Side-chain chemistry at a nanobody interface with UPF0213 protein OK023_01060

How does a nanobody cover a surface where greasy side chains lie among charges and exposed backbone? Burying nonpolar groups is favorable, but polar groups stripped of water need new partners. The target, UPF0213 protein OK023_01060 from Pseudomonadota, poses this problem across strands, helices and loops.

Target sequence: MTDSSWYLYMLRLPSGALYTGITTDVMRRVRQHQAGKGAKALRGKGELVLAFHCQVGDRSTALKLEYQIKQLNKKQKERLVTAPPLSLEYLLPVAKND

Starting nanobody: EVQLVESGGGVVQPGGSLRLSCAASGFISSRDIMYWYRQAAGIERELIASIGVGDSTLYADSVKGRFTISRDNSENTMYLQMNSLRAEDTGLYYCVKRDNDPDDGPPPRLVWGQGTLVTVSS

Co-folded model of the target and the binder:
């Protein structure tokens, strides 16, 4: 309820590549990327389009999801954009903490 | 070809409310990502709201708590409920949708509506 609202988002580059990130404020973060003040990989790449965003919960959850999504191959990432699931919960590991 | 047509703009006093509509000529669903932009005279376009996957909503700080984005997929329509309007909310409001063509290699495409004018004045 009052947990920090973290989001997972993906940006489409003009090259067709997808960039994955997490943040508490997607619109501010994208503006930083577009201004060349964000990730090095996005500097000078042209217009960035917000292709995917989903609220994912607290920071710990967002970090886990970011890691899982960055392990996906291009086809799997594209499926998230073109046929997105209703939530990303299925990507969270079903972990026993021991 | 999807087309977007905005409506619901008009003249309203400060503190008033308006609801903008964006009718899509094609399908929209809870999987589509849609946006509201606005542009005041002499200022660059501003992304003010977006509704994404699973009805995840994003708002610019300038409108948080006052504007609500929503959609009715059975009517192929997105809405922006604007409450507590201020003079600085005056501008052209654009409905935007991401083109979901997975086979394009070129830059990602956005489909833009024509805009609907909102004027907040006493």
């Amino acid at each position: 309820m009052t947990d920090s609202s973290w989001y997972l988002y993906m940006l489409r580059l003009p090259s067709g590549a997808l960039y994955t990130g997490i943040t508490t404020d997607v619109m501010r973060r994208v503006r930083q990327h577009q201004a060349g003040k964000g990730a090095k990989a996005l500097r000078g790449k042209g217009e960035l389009v917000l292709a995917f965003h989903c609220q994912v919960g607290d920071r710990s959850t967002a970090l886990k999801l970011e890691y899982q999504i960055k392990q996906l191959n291009k086809k799997q990432k594209e499926r998230l954009v073109t046929a997105p699931p209703l939530s990303l919960e299925y990507l969270l590991p079903v972990a026993k903490n021991d | 070809e999807v087309q977007l047509v905005e409506s619901g703009g008009g003249v309203v006093q400060p503190g008033g409310s308006l609801r903008l509509s964006c009718a899509a000529s094609g399908f929209i669903s809870s999987r589509d990502i849609m946006y509201w932009y606005r542009q005041a005279a002499g200022i660059e376009r501003e992304l003010i709201a977006s509704i994404g996957v699973g009805d995840s909503t994003l708002y610019a700080d300038s409108v948080k708590g006052r504007f609500t984005i929503s959609r009715d997929n059975s009517e192929n329509t997105m809405y922006l409920q604007m409450n507590s309007l201020r003079a600085e909310d005056t501008g052209l409001y654009y409905c935007v949708k991401r083109d979901n063509d997975p086979d394009d290699g070129p830059p990602p495409r956005l489909v833009w509506g024509q805009g609907t004018l909102v004027t907040v004045s006493s």

All structures and binding effects here are predicted by computation, not measured. Numbering runs sequentially along each chain rather than by an antibody scheme, and every swap is in the binder.

1. Q: Binder R31 in CDR1 rests on target P84, while S56 in CDR2 touches target C54 and hydrogen-bonds to the target's Q55 backbone. With R31D and S56I, does the binder hold on any differently?

A: Yes, its predicted hold weakens. No reliable pose emerges to show which swap is responsible, and neither is kept.

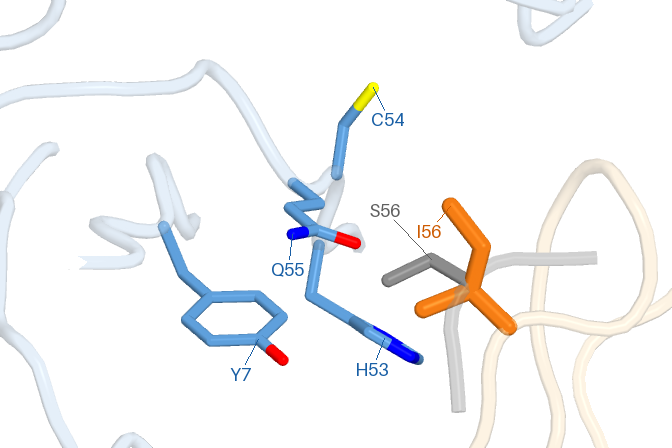
S56I near target Y7, H53, C54 and Q55, with the old side chain gray, the new one orange and target residues blue. These views use one predicted model apiece and draw its polar contacts as dashes; the description keeps to bonds found in a majority of the models.

2. Q: Binder V53 in CDR2 lies against target F52, P84 and L86. If we introduce V53M, does binding go down?

A: No, predicted binding holds steady. Methionine keeps those partners and adds target C54, P85, S87 and L88, but ordering its flexible chain may offset the extra contact. Valine stays.

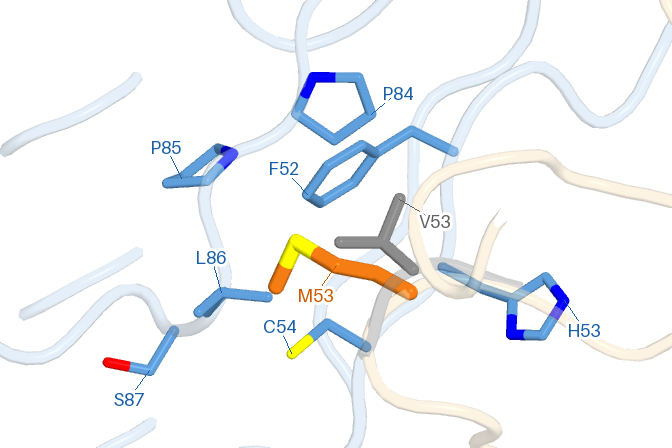
V53M among target F52, C54, P84, L86 and S87.

3. Q: Binder S50 in CDR2 hydrogen-bonds to target H53. Suppose S50G is introduced: what happens to binding?

A: It is predicted to weaken, so serine stays. The variant cannot be placed with confidence, but glycine lacks the hydroxyl, which suggests that this bond matters.

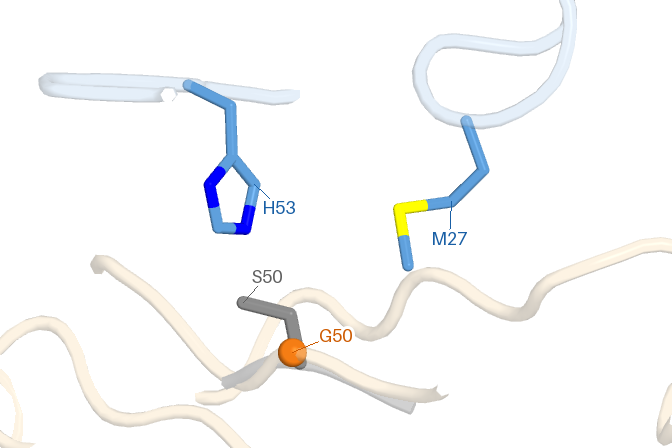
S50G beside target M27 and H53.

4. Q: Binder P107 in CDR3 has no lasting contact with the target. What happens to affinity with P107W?

A: Computed affinity is about the same. Tryptophan reaches target R12, apparently for little net benefit, and is not carried forward.

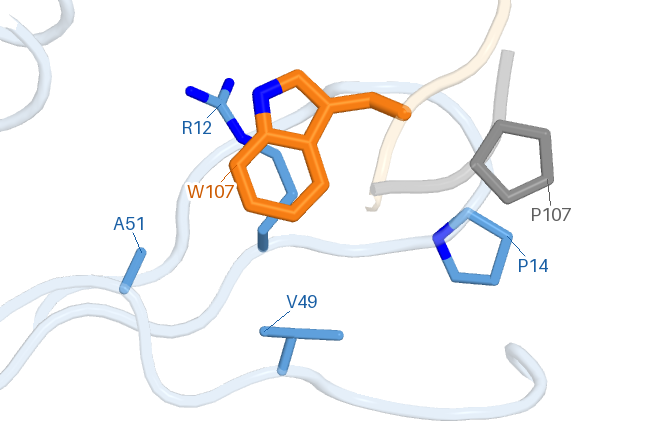
P107W with target R12, P14, V49 and A51.

5. Q: Binder I51 in CDR2 only grazes target H53. Does binding survive I51H intact?

A: Yes, and it improves in the prediction, making this the best design so far. Histidine also just brushes target H53, so the effect may be indirect. Binder G54 gains a backbone hydrogen bond with target L86, which binder R31 now touches too. Binder V53 trades target L86 for C54, and binder L110 leaves target V49.

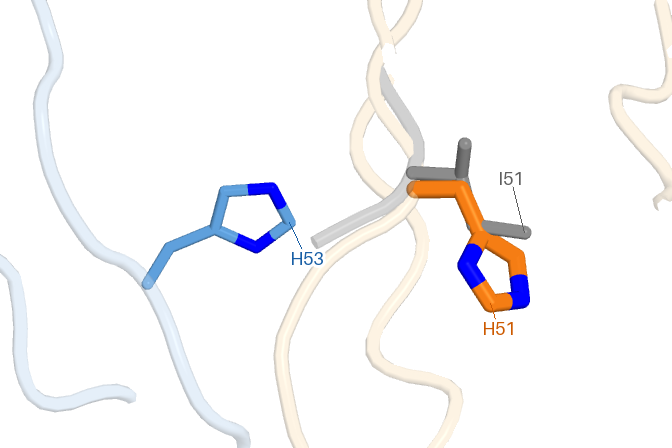
I51H next to target H53.

6. Q: Binder I33 in CDR1 presses on target F52, and N100 in CDR3 on target T82. Do I33L and N100A hurt binding?

A: Yes, predicted binding suffers badly, and both are dropped. Leucine's different branching or alanine's shorter reach could be responsible, but there is no dependable structure to decide.

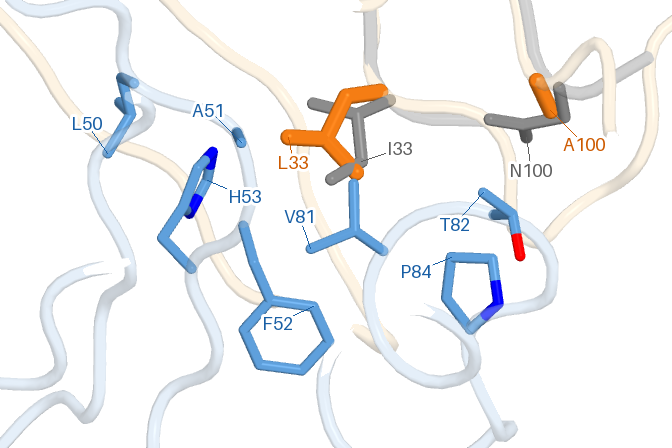
I33L and N100A with target F52, V81, T82 and P84.

7. Q: Binder S56 now hydrogen-bonds to target H53 and touches target C54 and Q55, while binder N100 meets target T82. With S56N and N100T, does the binder hold on any differently?

A: Yes, its modelled hold is far weaker and its placement uncertain. Asparagine may crowd the target strand, though the threonine could equally be at fault. Neither is kept.

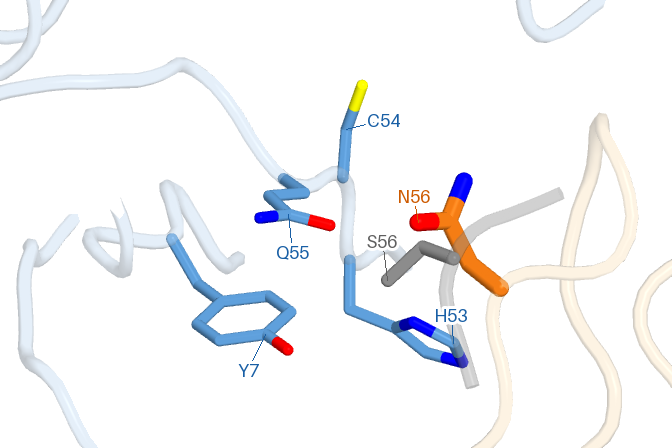
S56N beside target Y7, H53, C54 and Q55.

8. Q: Binder Y35 in CDR1 hydrogen-bonds to the backbone of target L50. If we introduce Y35F, does binding go down?

A: No, predicted binding goes up, and F35 joins H51 in the best design so far. The ring lies against target L50, and binder R31 gains packing with target P84, although binder G54 loses its backbone bond. Burying the hydroxyl may cost more than its hydrogen bond repays.

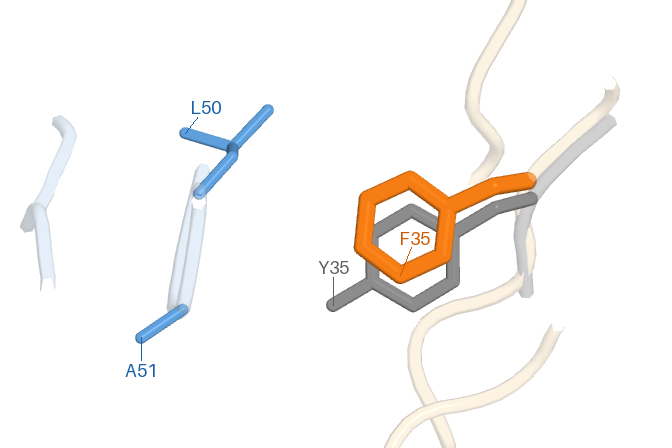
Y35F with target L50 and A51.

9. Q: Binder V53 touches target F52 and C54 and pairs backbone to backbone with target H53. Suppose V53G is introduced: what happens to binding?

A: It is expected to weaken. The backbone bond survives but the side-chain packing disappears, suggesting that this position needs nonpolar bulk. Valine stays.

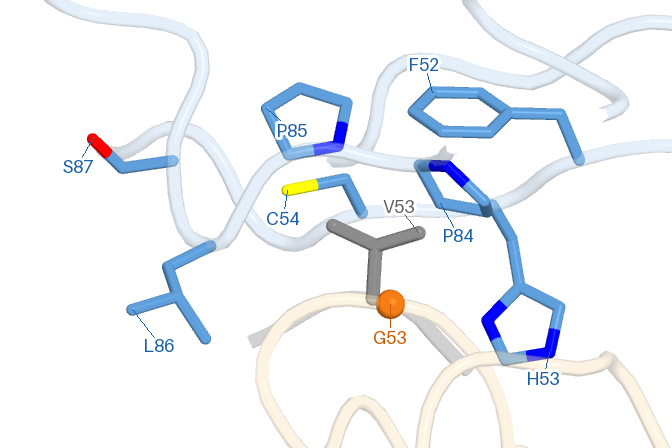
V53G among target F52, H53, C54 and L86.

10. Q: Binder G52 in CDR2 hydrogen-bonds through its backbone to target H53. What happens to affinity with G52F?

A: Computed affinity falls sharply, and no credible pose is found. A ring probably cannot fit where the binder's backbone comes so close to the target, so glycine remains.

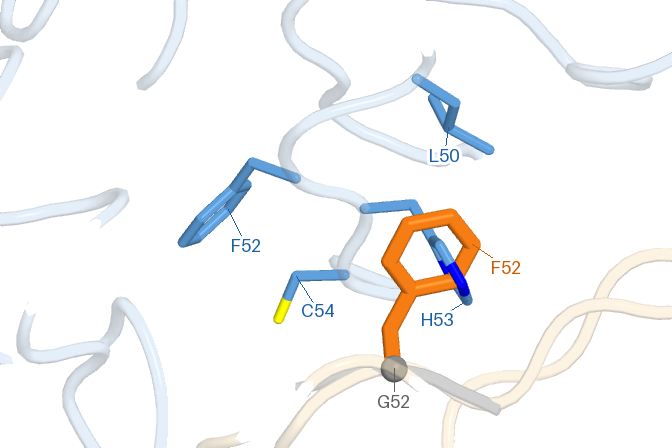
G52F laid onto the earlier design's pose, with target L50, F52, H53 and C54.

11. Q: In CDR3, binder R98 touches target A51 and sits near the similarly charged target R12, while binder P106 has no regular partner. Does binding survive R98V and P106W intact?

A: Yes, and it is predicted to improve greatly, so both enter the best design so far. V98 meets target V81, and W106 lies on target G16 and K74. Binder I33, F35 and L47 gain target P84, A51 and L50 respectively, while binder R31 loses a hydrogen bond to the target's P84 backbone. Relief of repulsion and added packing may both contribute, but their shares cannot be separated.

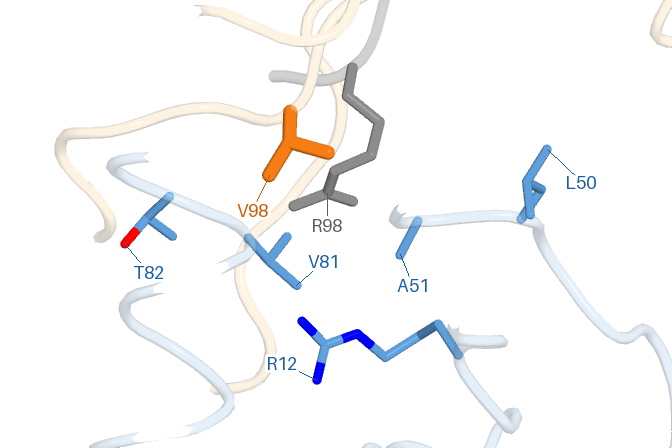
R98V with target R12, A51, V81 and T82.

12. Q: Binder V98 sits against target V81. Does V98N hurt binding?

A: Yes, it hurts predicted binding, so valine stays. Asparagine hydrogen-bonds to the backbone of target A51, and binder L110 regains target V49, but binder F35, V53 and P107 lose target A51, S87 and R12 respectively. Nonpolar packing seems to suit this spot better than a polar bond.

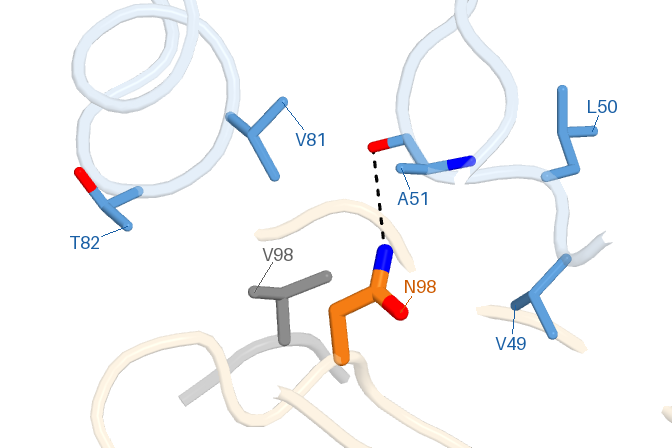
V98N with target V49, A51, V81 and T82.

13. Q: Binder D101 in CDR3 makes no consistent target contact. With D101R, does the binder hold on any differently?

A: Yes, its modelled grip loosens, and aspartate stays. Arginine only skims target T82. Binder V53 gains target P84, but binder I33, F35 and L47 lose their new contacts from step 11, perhaps because the binder shifts.

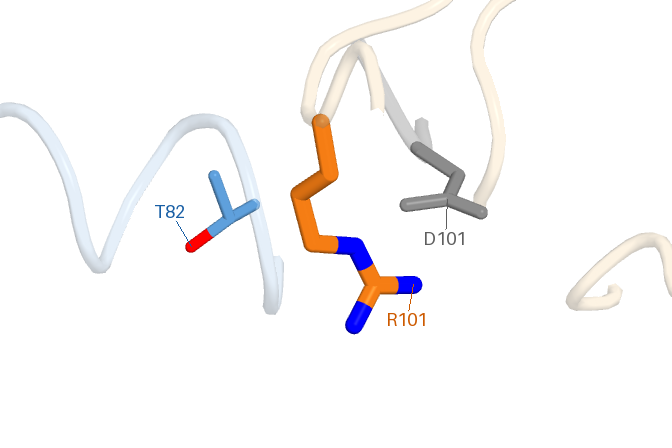
D101R near target T82, with the old binder laid onto the new pose.

14. Q: Binder V53 now touches target F52, C54 and S87 and keeps its backbone bond to target H53. If we introduce V53R, does binding go down?

A: Yes, it drops steeply in the prediction, leaving no trustworthy pose, and the swap is discarded. Since the long methionine is tolerated in step 2, charge on this largely nonpolar patch is a likelier problem than length.

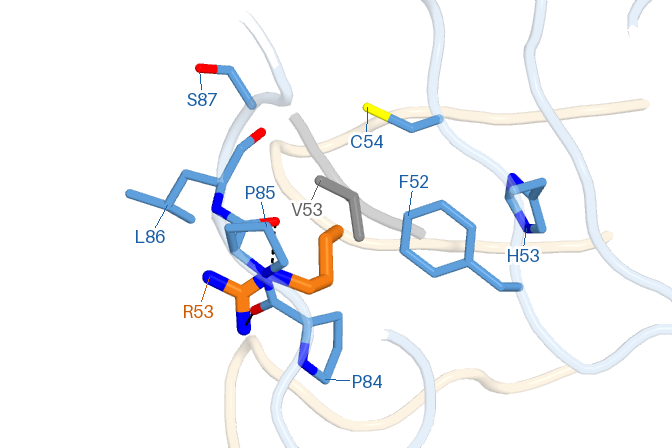
V53R among target F52, H53, C54 and S87.

15. Q: Binder V53 has those same partners, and binder N100 rests on target T82. Suppose V53R and N100V are introduced together: what happens to binding?

A: It is expected to weaken greatly, and neither swap is kept. The pose is unresolved, and because V53R alone causes a large predicted loss, this says little about N100V.

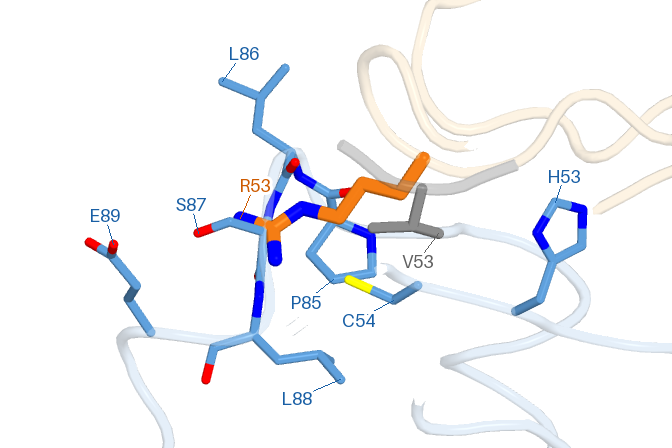
V53R laid onto the earlier design's pose, with target C54, L86, S87 and L88.

16. Q: Binder F35 contacts target L50 and A51, while L58 in CDR2 nestles among target Y7, V26, M27 and H53. What happens to affinity with F35Y and L58V?

A: Computed affinity falls a long way, with no settled pose, and both are rejected. Tyrosine restores the hydroxyl disfavored in step 8, and valine may underfill the leucine's niche, but neither effect is isolated here.

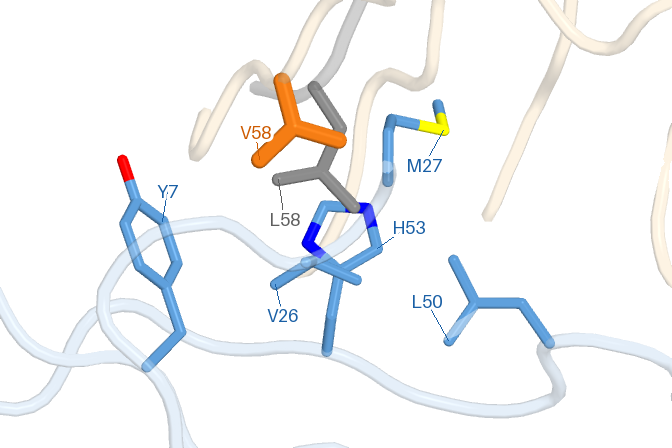
L58V among target Y7, V26, M27 and H53.

17. Q: Binder R31 leans on target L86. Does binding survive R31N intact?

A: No, predicted binding weakens, so arginine stays. Asparagine touches target P84 and L86 and hydrogen-bonds to the target backbone at P84 and P85, while binder N100 gains target V81. However, binder I33, F35 and L47 lose their new contacts from step 11, which may outweigh those gains.

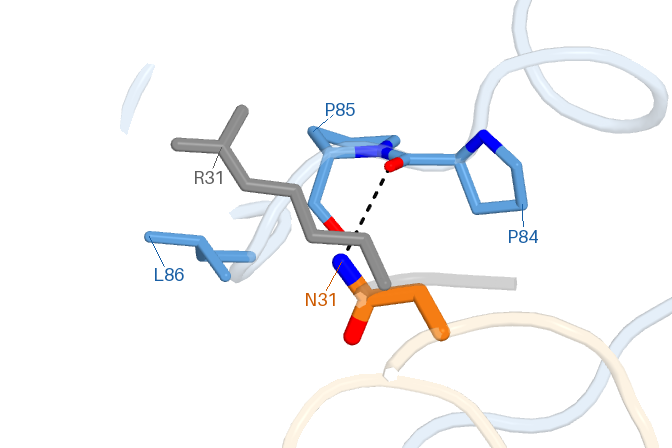
R31N beside target P84, P85 and L86.

18. Q: Binder V53 touches target F52, C54 and S87, binder S56 touches target H53, C54 and Q55, and both hydrogen-bond to target H53. Do V53I and S56R hurt binding?

A: Yes, predicted binding suffers severely, and neither is kept. Arginine is the more drastic change and may crowd the strand, but with paired swaps and no reliable pose the cause stays open.

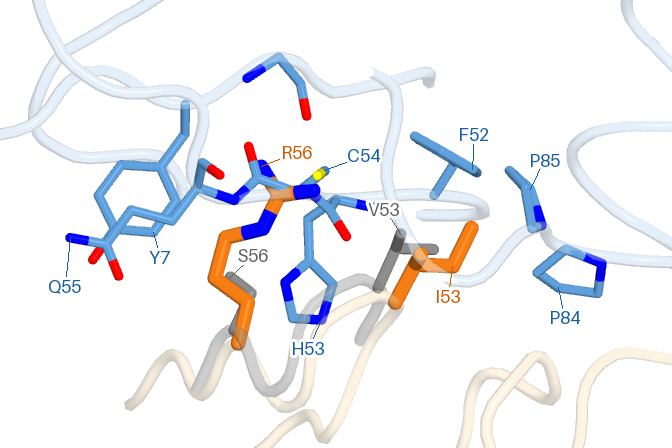
V53I and S56R laid onto the earlier design's pose, with target Y7, F52, H53, C54 and Q55.

The overall best design comes from step 11. It carries Y35F, I51H, R98V and P106W and is predicted to bind far better than the start.

Final sequence: EVQLVESGGGVVQPGGSLRLSCAASGFISSRDIMFWYRQAAGIERELIASHGVGDSTLYADSVKGRFTISRDNSENTMYLQMNSLRAEDTGLYYCVKVDNDPDDGWPPRLVWGQGTLVTVSS

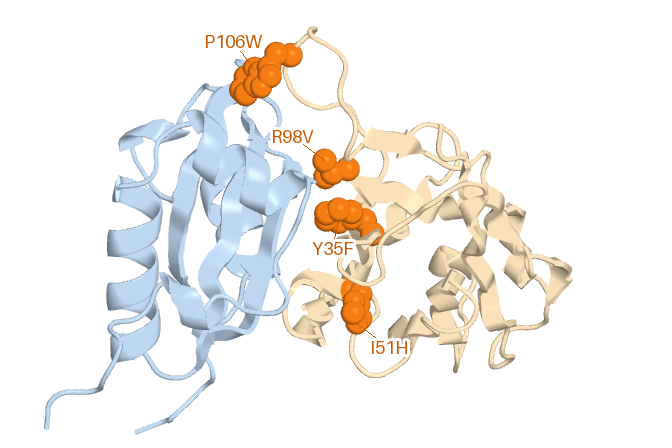
The whole final complex, with the target pale blue, the binder pale orange and side chains that differ from the start as orange spheres.

What does this target want from a binder? The predictions favor a CDR2 fitted closely around target H53, with small hydrogen-bonding residues at binder S50, G52 and S56, an uncharged, nonpolar side chain at 53, and leucine at 58. Histidine is favored over isoleucine at binder 51, though its own contacts do not explain why.

Around this core, they favor nonpolar packing: binder I33 on target F52 and P84, binder F35 on target L50 and A51, framework L47 on target M27 and L50, binder V98 on target V81, and binder W106 on target G16 and K74. Support for binder I33, S56, L58 and W106 comes only from contacts and paired swaps, and L47 is never varied.

In the binder, the predictions disfavor bulk at 52, glycine at 50 or 53, arginine at 53 or 101, and polar groups at 31, 35 or 98 that make a hydrogen bond at the expense of nonpolar packing.